# A nanobody against a Streptomyces acyl carrier protein

The target was an acyl carrier protein from an unclassified Streptomyces.

Target sequence: MSEPAVSVIDGVLEEVATSFGLASVSIDDSFVDLRVNSVAVLRLMAALEKRFDIPLDLVDLFQAQAVDDLVELVTSSLDQRNGE

Starting nanobody, numbered sequentially along the chain: QVQLQESGGGLVQAGGSLTLSCAVSGLTSSIRRLGWFRQAPGKEREFVAAINWSIGTTYYTDSVKGRFTISRDNAKNTVFLQMNSLKPEDTAVYYCAAAKKSILLRYWGPDSVDYWGQGTQVTVSS

Modelled complex:
């Protein structure tokens, strides 16, 4: 059970770094300034949906304040897919 | 700092409903997670439900899924726990809880809580 959570964290950090052209990203990093770049947010959403095979809501990404909120969105969507 | 004040507890018959409220005051911009824990006499404080303050995702312990709903009112900095289909085993002191840092809701436990309320008693009679 904890193994999927670690994989989700690492995957989200990687996709954020890639989508925004950053060398590294921490789970506690602010997303407020990043989410101003709507093209990068759209790219991130598509990357996360593809990587985790989940649906996401763009409104939720624009409401995220830190990278950990993105991990929570992905985790919540995975839980719903798996019936949790 | 941050202060949490619960209300809405009381005595109710099995099958009944209650709504708990938690007013959040102080340096509220530091809060990332809010939720509810409960403690029955002689037991450890256990997780009940939580909400991500910014994006509204929720998580519930298995024994309350389908019966309890956590929600928030952004304008009033208030978190609610709607408790339906109450059972005698739901009898406990219910504590509002808040955390400053990210932890996934599914891993939330008492050790990850930064602020506790004073608690409100819920008693469900059979």
């Amino acid at each position: 059970m904890s193994e999927p959570a670690v994989s989700v964290i690492d995957g989200v950090l990687e996709e954020v770094a890639t989508s925004f052209g950053l060398a590294s990203v921490s789970i506690d990093d602010s997303f407020v300034d990043l989410r101003v770049n709507s093209v990068a947010v759209l790219r991130l959403m598509a990357a996360l949906e593809k990587r985790f095979d989940i649906p996401l809501d763009l409104v939720d990404l624009f409401q995220a304040q830190a990278v950990d909120d993105l991990v929570e969105l992905v985790t919540s969507s995975l839980d719903q897919r798996n019936g949790e | 700092q941050v202060q949490l004040q619960e209300s809405g507890g009381g005595l109710v018959q099995a099958g009944g409903s209650l709504t708990l409220s938690c007013a959040v005051s102080g340096l509220t911009s530091s809060i990332r997670r809010l939720g509810w824990f409960r403690q029955a006499p002689g037991k450890e404080r256990e997780f009940v439900a939580a909400i991500n303050w910014s994006i509204g995702t929720t998580y519930y312990t298995d024994s309350v899924k389908g019966r309890f709903t956590i929600s928030r009112d952004n304008a009033k900095n208030t978190v609610f726990l709607q408790m339906n289909s109450l059972k005698p085993e739901d009898t406990a002191v219910y504590y509002c809880a808040a955390a400053k840092k990210s932890i996934l809701l599914r891993y939330w436990g008492p050790d990850s809580v930064d602020y506790w309320g004073q608690g409100t008693q819920v008693t469900v009679s059979s």

Every structure and outcome here reflects a computer prediction of the interface rather than an experiment.

## The acidic helix

We began with lysine in place of the binder's Arg32 and Thr57, histidine in place of Ser102 and alanine in place of Leu105. Arg32 had formed salt bridges with the target's Asp68 and Asp69, Ser102 had hydrogen-bonded to Asp68, Leu105 had gripped Glu72, and Thr57 had only grazed the surface. The modelled interaction got weaker. No reliable binding pose emerged, so no single mutation could be blamed.

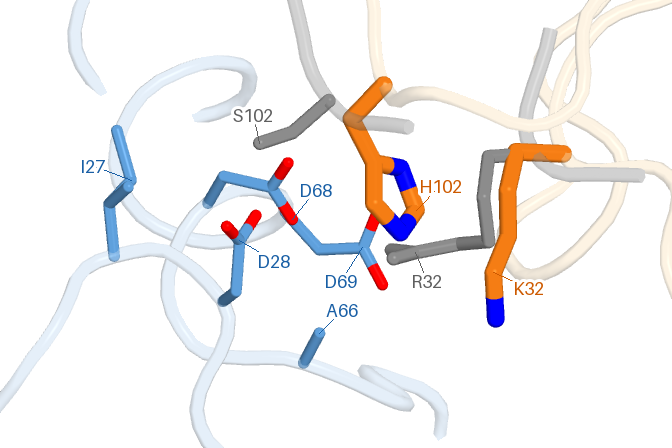
Histidine in place of Ser102 and lysine in place of Arg32 near the target's Asp68 and Asp69, with old side chains gray, new ones orange and target residues blue. The close-ups each come from a single predicted structure, whose polar contacts are dashed; the description keeps to bonds found in a majority of the models.

Still working from the start, we put asparagine in place of Arg33, which had paired with the target's Asp68, Asp69 and Glu72. This was expected to reduce affinity. The placement became uncertain, probably because a short, neutral side chain could not replace those salt bridges.

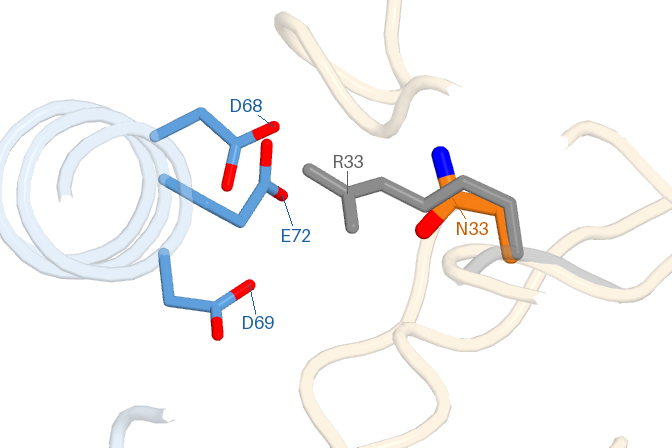
Asparagine in place of Arg33, beside the target's Asp68, Asp69 and Glu72.

The next design had lysine in place of both arginines, 32 and 33, proline in place of Ser54 and glycine in place of Leu105. Ser54 had touched the target's Gln65 and hydrogen-bonded to Asp69. The modelled interaction weakened, with no dependable pose. Lysine kept the charge, but arginine's broader hydrogen-bonding group or the altered loops may have mattered.

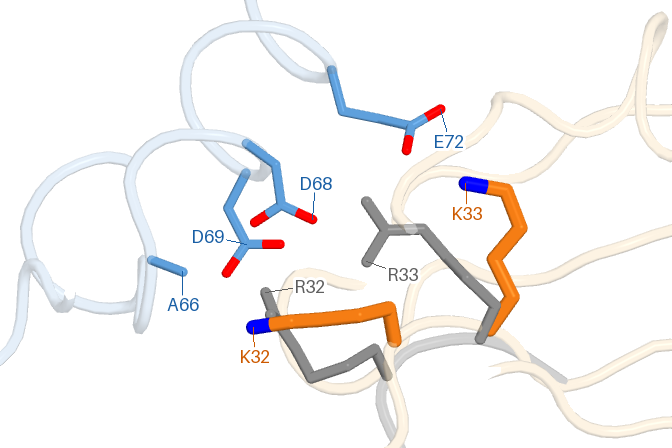
Lysine in place of Arg32 and Arg33, overlaid on the earlier pose near the target's Asp68, Asp69 and Glu72.

## CDR3 and the target's N-terminus

Then came arginine in place of Ser102, by the target's Asp68, and isoleucine in place of Leu104, which had rested on Val71 and Glu72. Predicted affinity was about unchanged, and the starting design remained the template for further mutations. Arg102 lay against Asp68 without forming a salt bridge, while Ile104 met Val71 and Thr75, apparently an even trade.

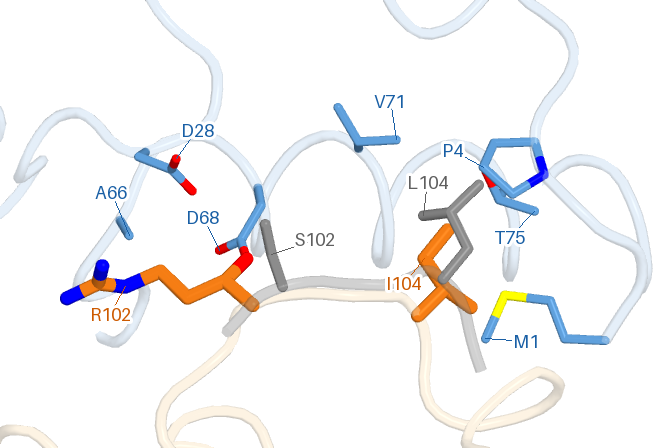
Isoleucine in place of Leu104 and arginine in place of Ser102, with the target's Asp68, Val71 and Thr75.

We tried tryptophan in place of Arg106, whose salt-bridge partner had been the target's Asp79. The modelled interaction got stronger, and this became the template. Trp106 settled against the target's Glu3 and Pro4, while the binder's Tyr59 reached Met1 and Thr57 gained a hydrogen bond to Glu72. A broad ring against the N-terminus seemed worth more than the salt bridge.

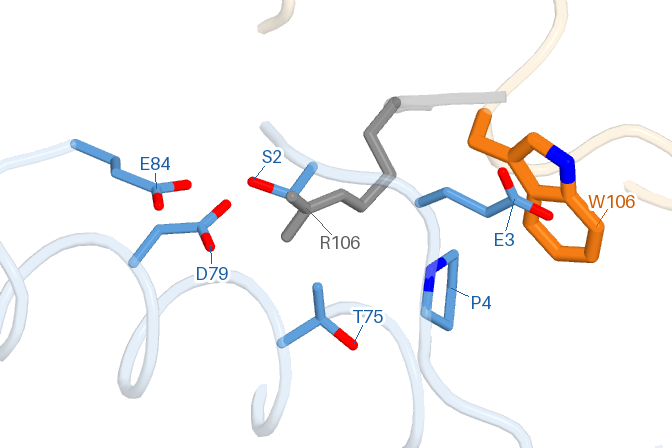
Tryptophan in place of Arg106, with the target's Glu3, Pro4 and Asp79.

## CDR2 and its neighbours

Here we put proline in place of Ile55, serine in place of Thr57, aspartate in place of Tyr59 and alanine in place of Ser102. Ile55 had nestled among the target's Gln63, Ala64, Asp69 and Leu73, Thr57 and Tyr59 had hydrogen-bonded to Glu72, and Ser102 had just brushed Asp68. The combination was expected to reduce affinity greatly. No credible pose remained; lost packing and an acid near Glu72 were both plausible causes.

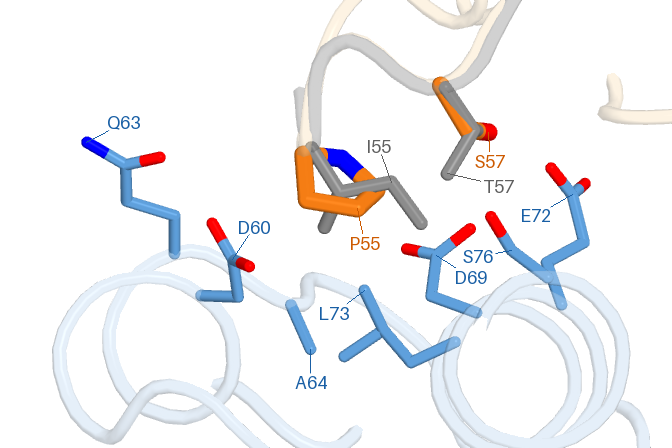
Proline in place of Ile55 and serine in place of Thr57, overlaid on the earlier pose by the target's Glu72 and Leu73.

Another design carried arginine in place of Ile55, aspartate in place of Ser29, and serine in place of Thr58 and Tyr107. Ser29 and Thr58 had hardly reached the target, while Tyr107 had hydrogen-bonded to its Glu3. The modelled interaction became much weaker, and the binder could not be placed reliably. Arginine may have fitted poorly into isoleucine's partly nonpolar site.

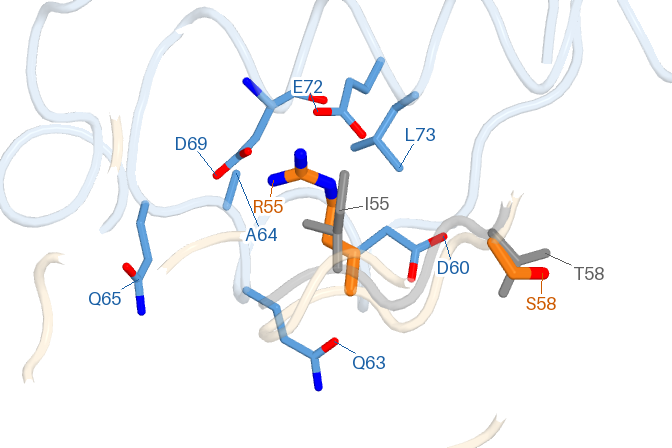
Arginine in place of Ile55 and serine in place of Thr58, overlaid on the earlier pose near the target's Gln63 and Leu73.

Next we had tyrosine in place of Thr57 and Leu105, arginine in place of Tyr59 and phenylalanine in place of Ser102. The old residues had gathered around the target's Asp68 and Glu72, with Tyr59 also on Met1. Together these were expected to reduce affinity. Tyr57 hydrogen-bonded to the target's Asp60, Arg59 paired with Asp79, Phe102 met Ile27 and Asp68, and Tyr105 lay on Glu72. However, positions 57 and 59 lost their hydrogen bonds to Glu72, and Ile55 left Ala64 and Asp69, perhaps outweighing the gains.

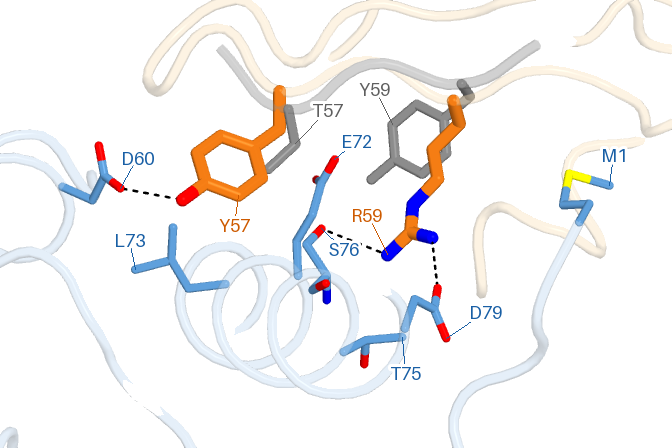
Tyrosine in place of Thr57 and arginine in place of Tyr59, with the target's Asp60, Glu72 and Asp79.

We then put alanine in place of Arg32, partner of the target's Asp68 and Asp69, and lysine in place of Asn52, which had hydrogen-bonded to Asp69 and Glu72. The modelled interaction got far weaker, leaving no trustworthy pose. Moving a positive charge along the acidic patch apparently could not substitute for well-placed bonds.

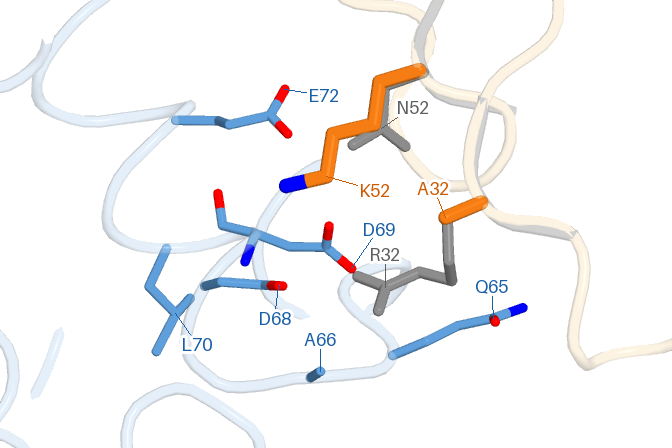
Lysine in place of Asn52 and alanine in place of Arg32, overlaid on the earlier pose at the target's Asp68, Asp69 and Glu72.

Alanine in place of Ile55, by the target's Leu73, came together with tyrosine in place of Thr57, by Glu72. This pair was expected to reduce affinity sharply. The pose was uncertain, and since Tyr57 had earlier allowed a defined one, suspicion fell on the lost bulk at 55.

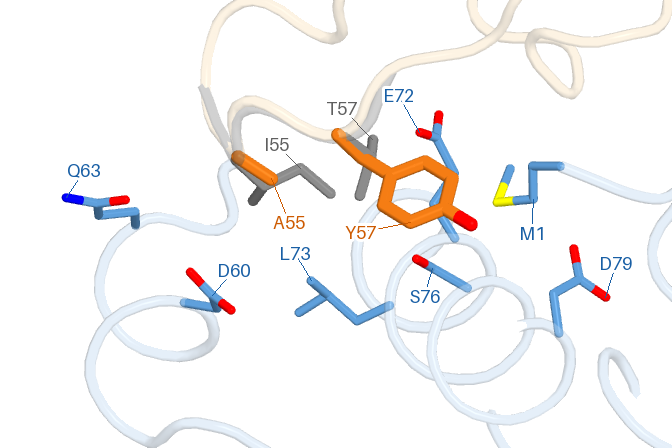
Tyrosine in place of Thr57 and alanine in place of Ile55, overlaid on the earlier pose near the target's Glu72 and Leu73.

The following design had histidine in place of Arg32, threonine in place of Ser54, methionine in place of Ile55 and lysine in place of Ser102. These positions had lined the target from Gln63 to Leu73. Again the modelled interaction was much weaker. Without a reliable pose the cause stayed open, although mostly neutral histidine would be a poor partner for the aspartates.

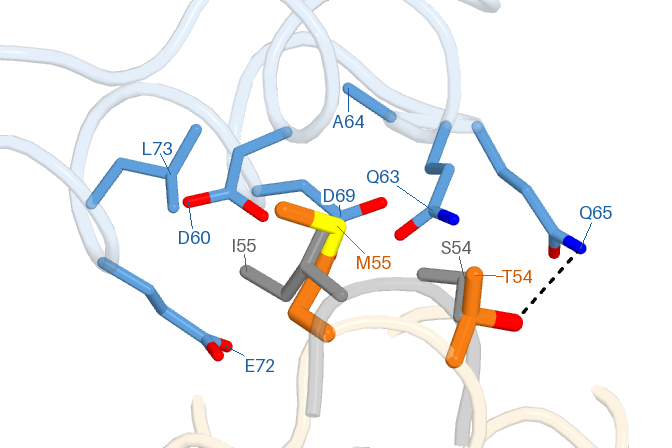
Methionine in place of Ile55 and threonine in place of Ser54, with the target's Gln63, Gln65 and Leu73.

## Around the target's Val71 and Pro4

We next put alanine in place of Ser54, isoleucine in place of Thr57, lysine in place of Leu104 and phenylalanine in place of Leu105. Ser54 had touched the target's Gln65, Thr57 had bonded to Glu72, Leu105 had covered Asp68 and Glu72, and Leu104 had no lasting contact. The set was expected to enhance affinity, and all four entered the template. Phe105 spanned the target's Met1, Pro4, Val71, Glu72 and Thr75, and Ile57 lay on Glu72, Leu73 and Ser76. Ala54 kept Gln65, while Lys104 stayed free. Broader nonpolar packing probably helped, though no mutation was isolated.

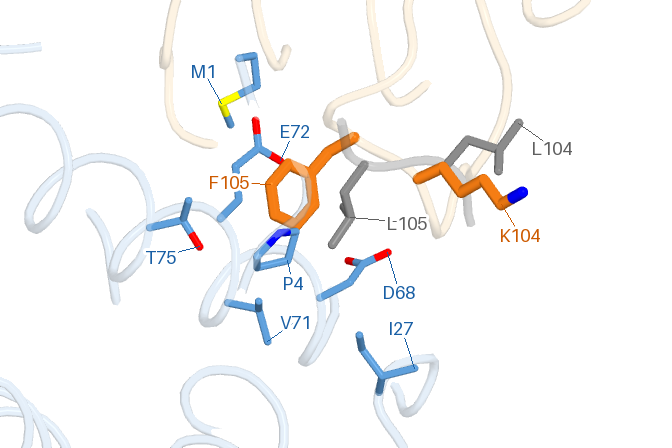
Phenylalanine in place of Leu105 and lysine in place of Leu104, with the target's Met1, Pro4, Val71 and Thr75.

Then we tried lysine in place of Trp106, which by now covered the target's Met1 through Pro4. The modelled interaction got weaker. Lys106 only skimmed Ser2, and Phe105 lost the target's Thr75, suggesting that a slender chain could not replace the ring's surface.

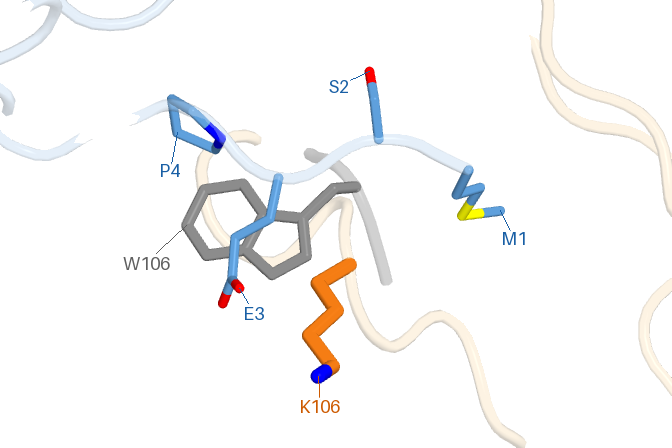
Lysine in place of Trp106, beside the target's Met1 through Pro4.

Arginine in place of that same Trp106 was combined with valine in place of Ile57, from the site on the target's Glu72, Leu73 and Ser76. This too was expected to reduce affinity. Arg106 scarcely reached Glu3 and Val57 kept only Ser76, so thinner packing at either site could have been responsible.

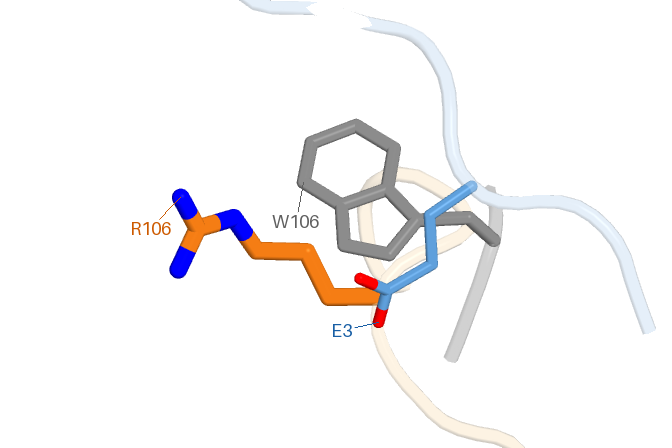
Arginine in place of Trp106 near the target's Glu3, with the old binder overlaid on the new pose.

## Around the target's Asp69 and Glu72

We put glycine in place of Asn52, which had hydrogen-bonded to both of these acids. The modelled interaction got much weaker. Gly52 made no lasting contact and the binder's Ile55 slipped off Glu72, suggesting that the asparagine both anchored and organized this loop.

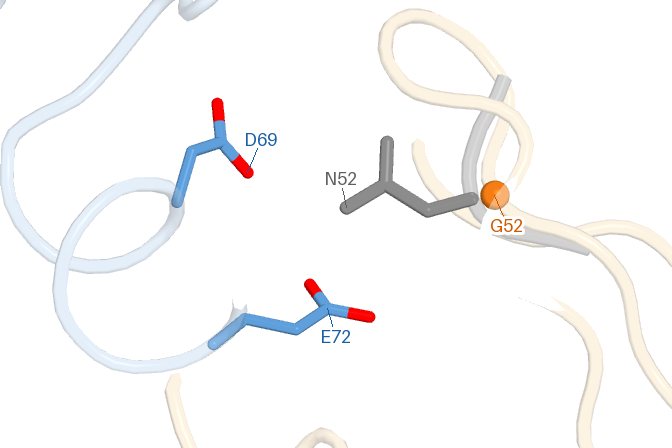
Glycine in place of Asn52, with the target's Asp69 and Glu72.

Next came asparagine in place of Ser102, at the fringe of the target's Asp68, and aspartate in place of Ser112, which had no stable contact. The pair was expected to enhance affinity and joined the template. Asn102 hydrogen-bonded to the target's Asp69 and Glu72, the likelier explanation, since Asp112 still made no steady contact.

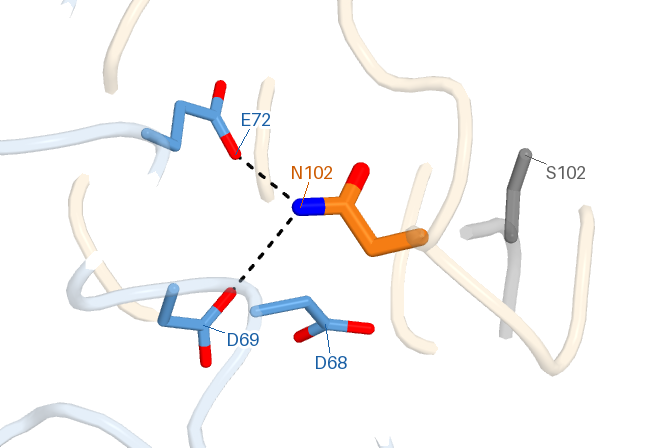
Asparagine in place of Ser102, with the target's Asp68, Asp69 and Glu72.

We then combined aspartate in place of Ile55, arginine in place of Asn102, tyrosine in place of Ile103 and asparagine in place of Phe105. Ile103 had rested on the target's Ile27, and the others had all met Glu72. The design was expected to reduce affinity severely, and gave no convincing pose. Polar groups at two packing sites, including an acid facing acids, offered a likely reason.

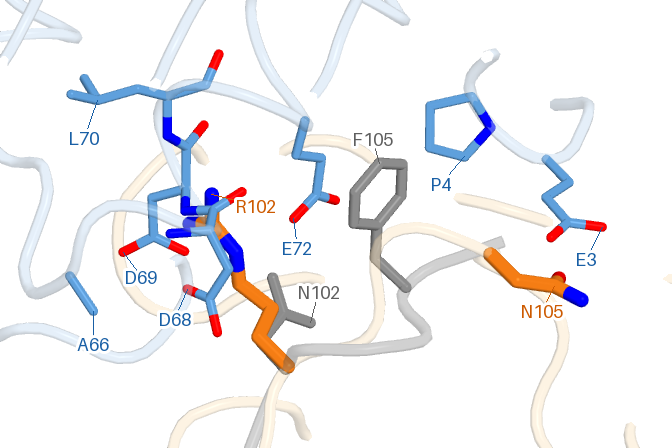
Asparagine in place of Phe105 and arginine in place of Asn102, overlaid on the earlier pose near the target's Pro4, Asp69 and Glu72.

We also tried phenylalanine in place of Tyr59, which had leaned on the target's Met1 and Glu72 and hydrogen-bonded to the latter. The modelled interaction became far weaker. Phe59 kept only Met1, and the binder's Asn52 and Ile55 stopped packing against Glu72. Even with a new salt bridge from Arg33 to Glu72, the missing hydroxyl appeared costly.

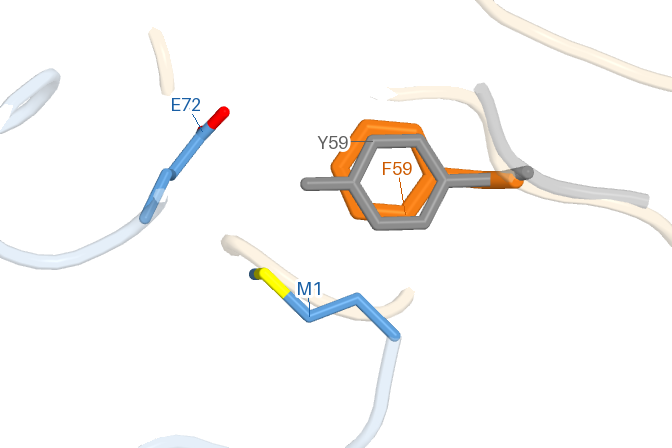
Phenylalanine in place of Tyr59, with the target's Met1 and Glu72.

## The whole interface

The best design carried Ala54, Ile57, Asn102, Lys104, Phe105, Trp106 and Asp112. Its interface was predicted with confidence, and its modelled interaction was far stronger than at the start.

Final sequence: QVQLQESGGGLVQAGGSLTLSCAVSGLTSSIRRLGWFRQAPGKEREFVAAINWAIGITYYTDSVKGRFTISRDNAKNTVFLQMNSLKPEDTAVYYCAAAKKNIKFWYWGPDDVDYWGQGTQVTVSS

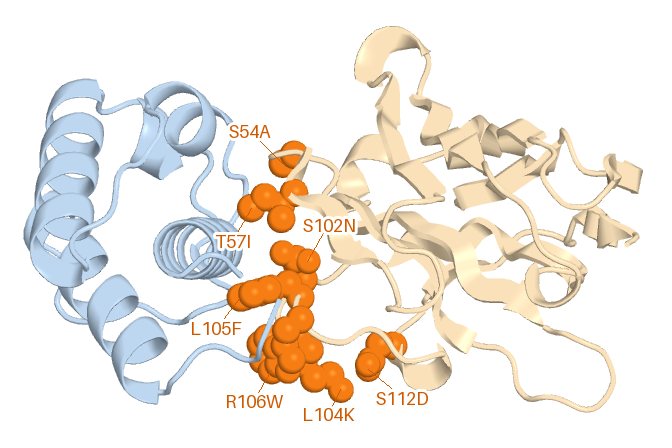
The final complex, with the target pale blue, the binder pale orange and side chains that differ from the start as orange spheres.

Against the target's Asp68, Asp69 and Glu72, the predictions favored well-placed hydrogen-bond donors: the binder's Arg32, Asn52, Tyr59 with its hydroxyl, and probably Asn102. Arg33 mattered early, although it was not among the final contacts. Around that polar centre they favored nonpolar packing, with isoleucines at 55 and 57 by the target's Leu73, phenylalanine at 105 between its helix and N-terminus, and tryptophan at 106 over Met1 through Pro4. Support for positions 32, 55, 57, 102 and 105 came only from combined mutations.

The predictions argued against trimming Asn52 or Tyr59, putting lysine or arginine at 106, or, less directly, making positions 55 and 105 small or polar. Acidic as this target was, none of the designs was predicted to gain from extra positive charge at a contact site.